# Reading a nanobody interface with an MmcQ-like protein

We began with a 118-residue nanobody lying against a mostly helical face of a bacterial MmcQ-like protein, touching it with all three CDR loops and part of the framework. Nothing was measured at the bench: structures and outcomes alike were computed.

The target: MNPNTTLHKYLINLPAALLDYPFGDDIHVYKVEGKVFAIYFEDAKSKRLNLKCDPVLAEQLRMVFSEVTPGYHMNKKHWNTVDLTGNLPQSEVFKQIDHSYALIVKKLPKAVKQRLRIQHEGLAWLS

The starting nanobody: EVQLVESGGGVVQPGGSLRLSCAASGFTVSDYLMAWYRQAAGIERELIASISNEGNIGIVDSVKGRFTISRDNSENTMYLQMNSLRAEDTGLYYCARIDYSGPQPFYWGQGTLVTVSS

Predicted structure:
């Protein structure tokens, strides 16, 4: 993925987000405190983003948006795949990214969450 | 404060129709992903129909062709039109507003009871 894309900038600008390439340039793994919150992958015909999702919300999003399907190579109860080549608005993609990120940071150990809150004003909501 | 009030439930014979309403206050329905869920006794809530802020509609296969979801932005109200009702449609019907913030994304109404019996 081009590092100048709006999508990359959105993902990497989340508090304490780090990008990792465990499987080469075609798979971009976005992590916070070592936990994955997004996986971007691309081949000749598709651009896809795996995101964690509340299981009830995941079912609803798949029903409403054809671009949203069960998580590719992920736990399908808790992860969705978002097809980025369709007509899904960028604002909707960002909402689903925010949801995935929030789910991950909420599950972090209490001491880690306290440190993140101190280091990042954007995480003041985190308890 | 966010409030969702369902109405329009009742007792109806098989093959009958009902129109459920979800009156919203504290937010604008067209700004959010909204949904209808159904809960039969002893069963988890199941998704029935949803409408996005952009107007995309999803309806579960078991009620396609019988149920229609809509909204009226001037009344800040979401609707579920239920036709050709069957005994298995009996349950407590909830409307929900989806808030993507945090891991608890749902705001729920109190529900309206639909009973389909002869």
């Amino acid at each position: 993925m081009n590092p100048n894309t709006t999508l990359h900038k959105y993902l990497i600008n989340l508090p304490a987000a780090l990008l990792d390439y465990p499987f080469g340039d075609d798979i971009h793994v976005y992590k916070v405190e070592g936990k994955v919150f997004a996986i971007y992958f691309e081949d000749a015909k598709s651009k896809r983003l795996n995101l964690k999702c509340d299981p009830v919300l995941a079912e609803q999003l798949r029903m409403v948006f054809s671009e949203v399907t069960p998580g590719y190579h992920m736990n399908k109860k808790h992860w969705n795949t978002v097809d980025l080549t369709g007509n899904l608005p960028q604002s909707e993609v960002f909402k689903q990214i925010d949801h995935s990120y929030a789910l991950i940071v909420k599950k972090l150990p209490k001491a880690v969450k306290q440190r993140l809150r101190i280091q990042h004003e954007g995480l003041a909501w985190l308890s | 404060e966010v409030q969702l009030v369902e109405s329009g439930g009742g007792v109806v014979q098989p093959g009958g129709s009902l129109r459920l309403s979800c009156a919203a206050s504290g937010f604008t329905v067209s700004d959010y992903l909204m949904a209808w869920y159904r809960q039969a006794a002893g069963i988890e809530r199941e998704l029935i129909a949803s409408i996005s802020n952009e107007g995309n509609i999803g309806i579960v296969d078991s009620v396609k062709g019988r149920f229609t979801i809509s909204r009226d932005n001037s009344e800040n109200t979401m609707y579920l039109q239920m036709n050709s009702l069957r005994a298995e449609d009996t349950g407590l019907y909830y409307c929900a507003r989806i808030d993507y913030s945090g891991p608890q994304p749902f705001y729920w109404g109190q529900g309206t009871l639909v009973t389909v019996s002869s």

Numbering runs sequentially along each chain, without an antibody scheme. Target Q60 sat in the middle, surrounded by binder L33, L47 and I98 and hydrogen-bonded to binder Y37 and S50. On one side, CDR2 met target V64 and F65. On the other, CDR3 laid F106 against target V56 and L57, and set Y100 among target L61, E92, K95 and H99.

## 1. E54Y

Our first variant, E54Y in CDR2, ranked far higher than the start. The glutamate had made no lasting contact. Tyrosine rested against target F65, P89 and E92, and hydrogen-bonded to S91 and the backbone of E92. A ring with a polar tip probably suited this partly greasy patch better than an acid did. This became the running best.

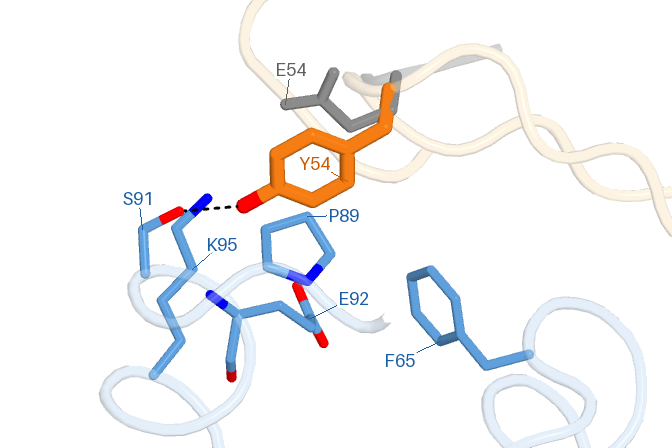
E54Y, with the old side chain in gray, the new one in orange, and target F65, P89, S91, E92 and K95 in blue. In every panel, a dashed line is a polar contact in that particular model; the description keeps to bonds found in a majority of the models.

## 2. N53D

Next door in CDR2 came N53D, and the modelled interface improved. Asparagine had only grazed target E92 and K95. Aspartate formed a salt bridge with K95, which apparently outweighed the cost of approaching the negative E92. The edit was carried forward with E54Y.

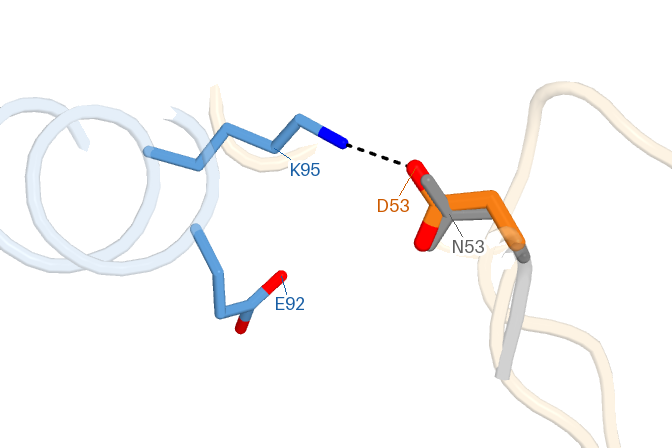
N53D beside target E92 and K95.

## 3. I98Q

In CDR3, I98Q was predicted to be neutral. Glutamine lay against target L57 and Q60 just as isoleucine had, although binder Y37 lost its contacts. The position seemed to tolerate a polar side chain, but the running best kept isoleucine.

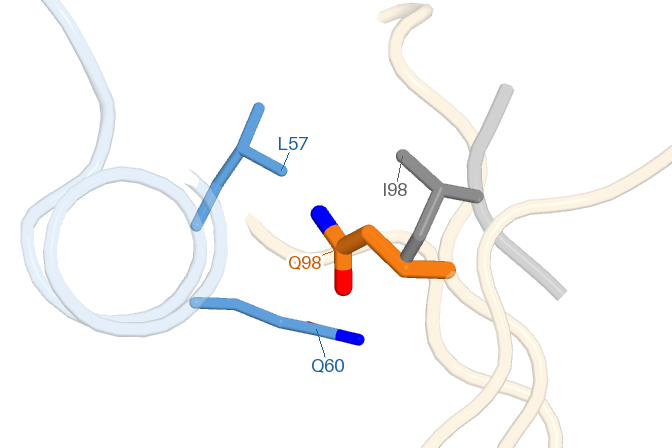
I98Q with target L57 and Q60.

## 4. Y54E

Y54E put glutamate back into CDR2, and the variant ranked far below the running best. Of the tyrosine's contacts, only the one with target P89 survived, and its hydrogen bonds vanished. We saw the same preference from the opposite direction, now with binder D53 present.

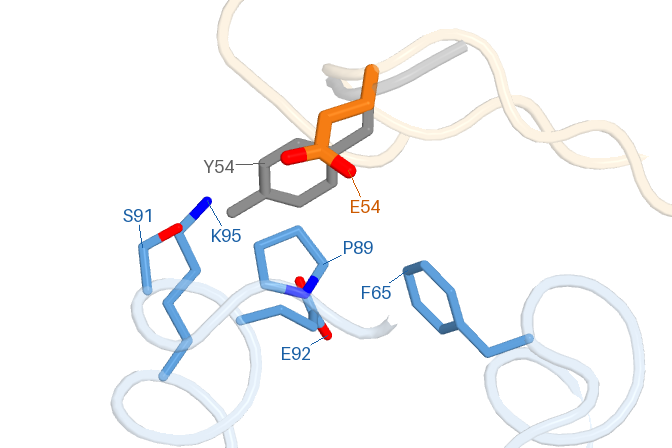
Y54E among target F65, P89, S91, E92 and K95.

## 5. G58L

With G58L in CDR2, the modelled interface deteriorated. Glycine had skimmed target M63 and V64, whereas leucine settled against V64. Meanwhile, binder L47 lost its contact with target Q60, and binder S50 its hydrogen bond to that residue. The added bulk may have unsettled the centre of the site.

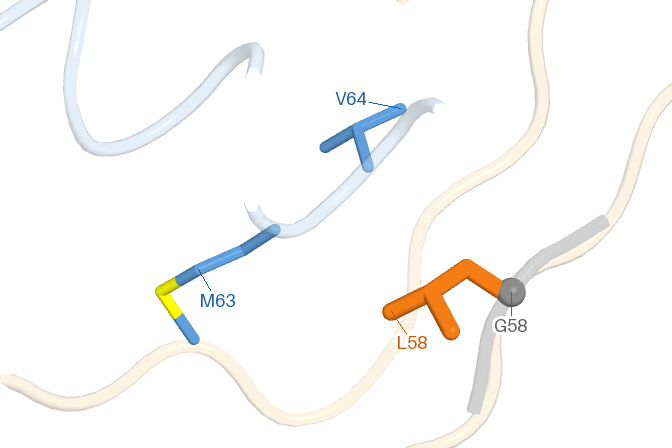
G58L near target M63 and V64, with the old binder laid onto the new pose.

## 6. N56R

N56R, also in CDR2, left the ranking about where it was. Arginine kept the contact with target F65, adding a salt bridge to E67 and a hydrogen bond to the backbone of N87. But binder Y54 let go of target E92, so gains and losses may have cancelled. Asparagine stayed.

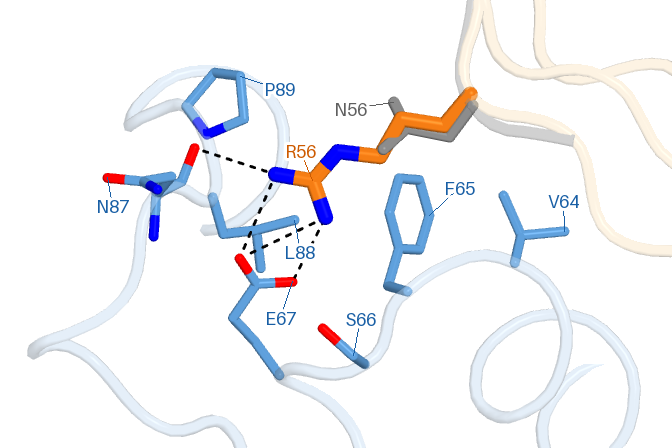
N56R with target V64, F65, S66, E67, N87, L88 and P89.

## 7. G102P

The CDR3 edit G102P was expected to hurt. Glycine had made a backbone hydrogen bond to target H99, which proline traded for packing against H99, A102 and L103. Proline lacks an amide hydrogen and restricts the backbone, and either property could have cost more than the packing returned.

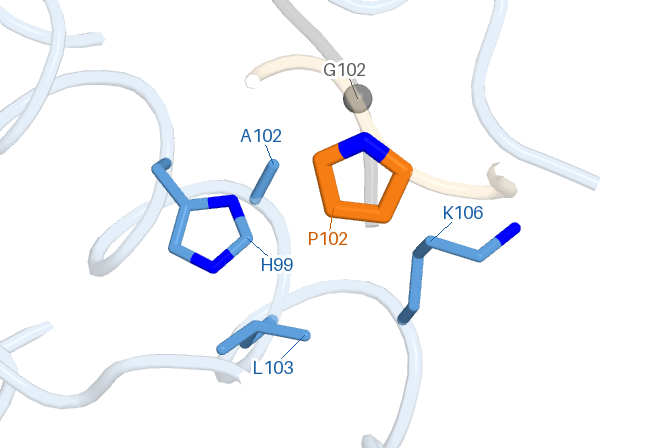
G102P beside target H99, A102, L103 and K106.

## 8. D31W

Over in CDR1, D31W ranked lower. Neither aspartate nor tryptophan touched the target consistently, so direct contacts did not explain the result. Binder Y100 and G102 lost backbone hydrogen bonds with target H99, though how the edit reached them was unclear.

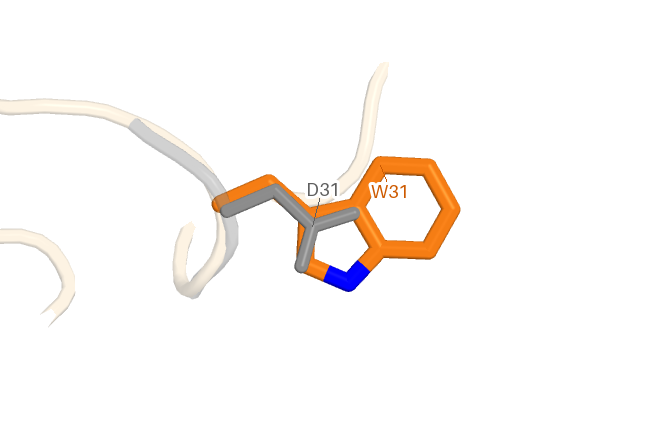
D31W, with no target residue close enough to be drawn.

## 9. P105L

Back in CDR3, P105L was predicted to be beneficial. Leucine touched the same target residues as proline: D54, L57 and H99. Nearby, binder S101 gained hydrogen bonds to the backbone of target D98 and H99. Removing the proline plausibly let the loop settle while preserving a nonpolar contact. The edit joined E54Y and N53D in the running best.

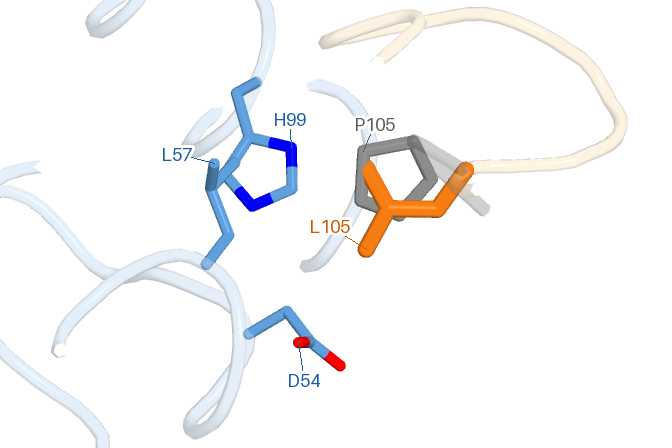
P105L against target D54, L57 and H99.

## 10. Y100R

The modelled interface deteriorated with Y100R in CDR3. Tyrosine had nestled among target L61, E92, K95, Q96 and H99. Arginine reached target L57 and formed a salt bridge with E92, but gave up L61, Q96 and H99 and brought its positive charge near K95. The salt bridge apparently could not make up for the missing ring.

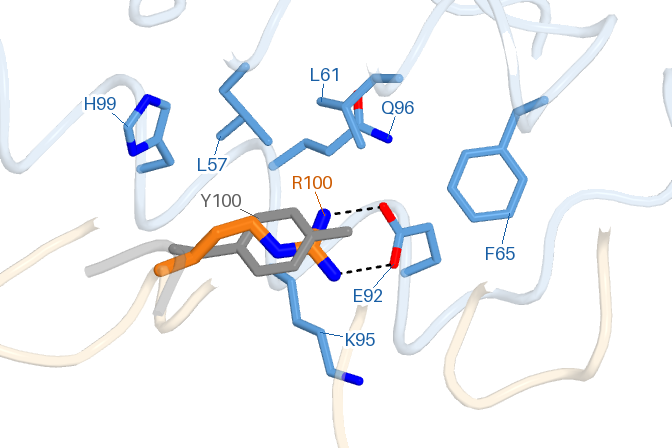
Y100R among target L57, L61, F65, E92, K95, Q96 and H99.

## 11. S52F

S52F in CDR2 was predicted to be strongly deleterious. Serine had touched target F65, and phenylalanine reached L61 and V64 as well. Yet binder Y54 lost its hydrogen bond to target S91, and binder N56 came away from target F65. The ring may have crowded its own loop out of position.

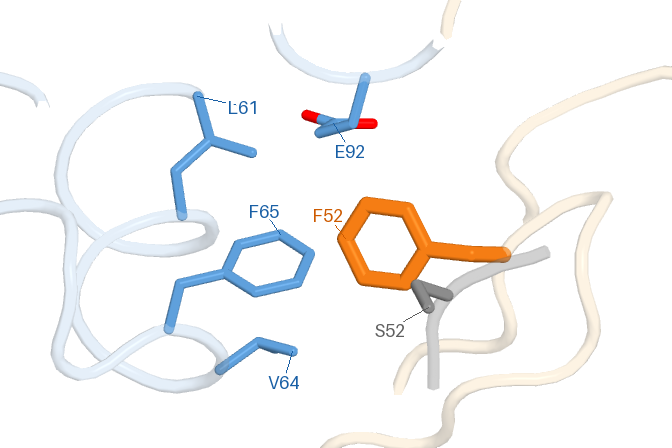
S52F with target L61, V64, F65 and E92.

## 12. F106N

F106N, near the end of CDR3, ranked below the running best. Phenylalanine had leaned on target V56, which asparagine scarcely reached, and binder Y37 lost that valine too. A small polar amide was probably poor cover for a hydrophobic spot.

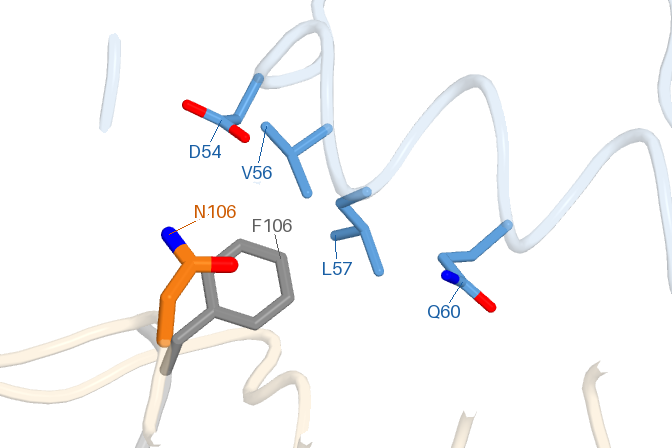
F106N near target D54, V56, L57 and Q60.

## 13. S52L

In CDR2, S52L was expected to hurt badly. Leucine touched target F65 as serine had, and little else changed, so the contacts alone did not account for the drop. Taken with S52F, it suggested that there was little room here for a large side chain, aromatic or not.

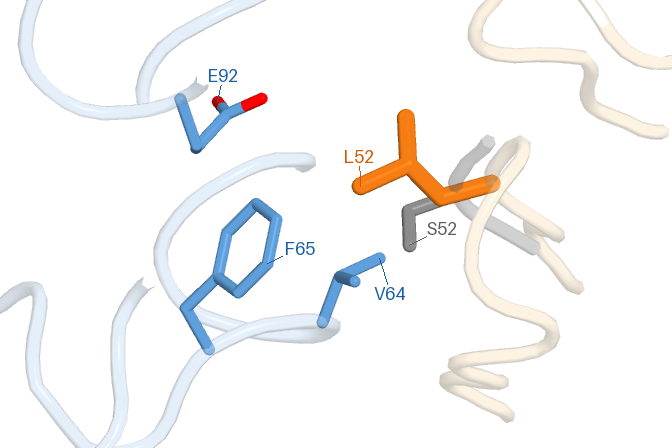
S52L beside target V64, F65 and E92.

## 14. Y100H

Y100H offered CDR3 a different ring, and it ranked lower. Histidine preserved the hydrogen bonds to target E92 and H99 and picked up L57, but lost the packing against L61 and E92. As with arginine, binder S101 also lost its hydrogen bonds. Tyrosine's larger ring may have both filled the site and steadied the loop.

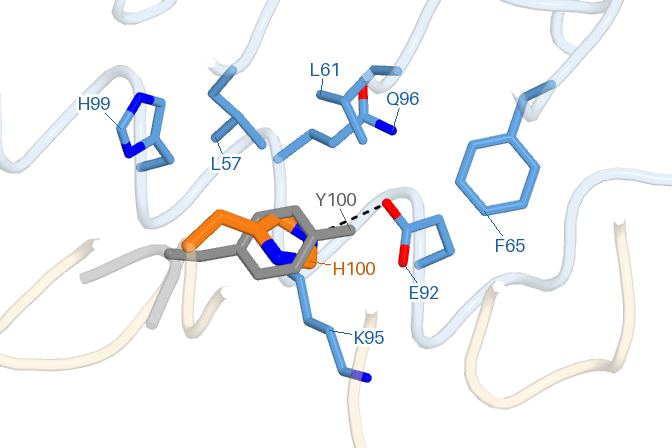
Y100H among target L57, L61, F65, E92, K95, Q96 and H99.

## 15. I59M

At the edge of CDR2, I59M made no appreciable difference to the ranking. Both side chains merely brushed target M63, which presumably left little to gain or lose. The running best was unchanged.

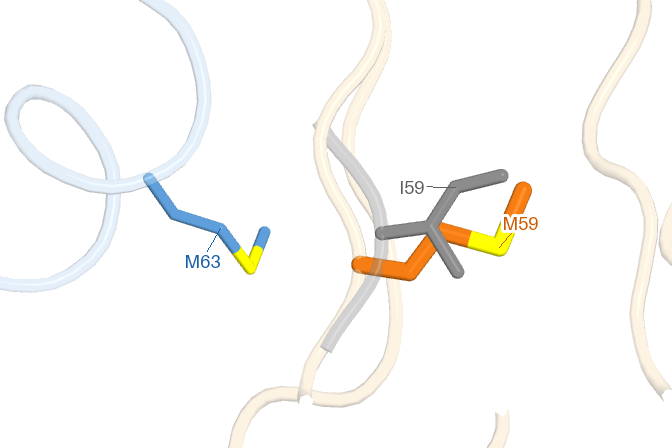
I59M near target M63.

## What the predictions favor

The best design overall was variant 9, carrying N53D, E54Y and P105L. It ranked far above the start, and its interface was predicted with confidence.

Its sequence: EVQLVESGGGVVQPGGSLRLSCAASGFTVSDYLMAWYRQAAGIERELIASISDYGNIGIVDSVKGRFTISRDNSENTMYLQMNSLRAEDTGLYYCARIDYSGPQLFYWGQGTLVTVSS

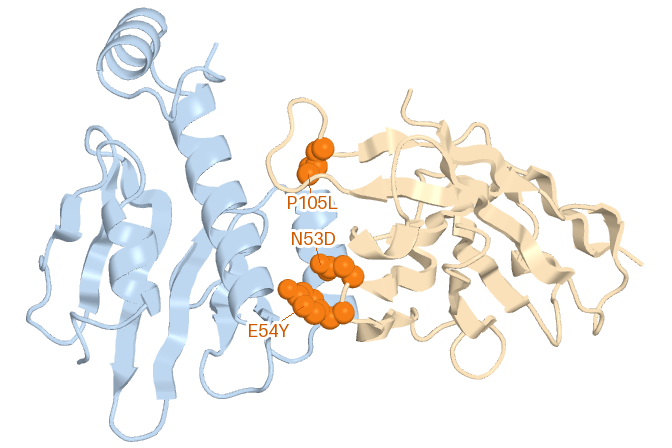
The whole final complex, with the target in pale blue, the binder in pale orange, and side chains that differ from the start as orange spheres.

So what does this target want from a binder? The predictions favor tyrosine at binder position 54, against target P89, S91 and E92, and at position 100, between target L61 and the helix running from E92 to H99. They prefer aspartate to asparagine at 53, facing target K95, and leucine to proline at 105, against target L57. Phenylalanine at 106 covers target V56. At the centre, binder L33, Y37, L47, S50 and I98 surround target Q60 with packing and hydrogen bonds.

The predictions also favor keeping some binder positions small: serine at 52 above all, and glycine at 58 and 102. They argue against glutamate at 54, arginine or histidine at 100, asparagine at 106 and, for unclear reasons, tryptophan at 31. Positions 56, 59 and 98 each tolerated the one alternative tried. Finally, a new contact is best judged together with its neighbours, because several variants gained packing or a salt bridge, lost contacts elsewhere, and ranked no higher.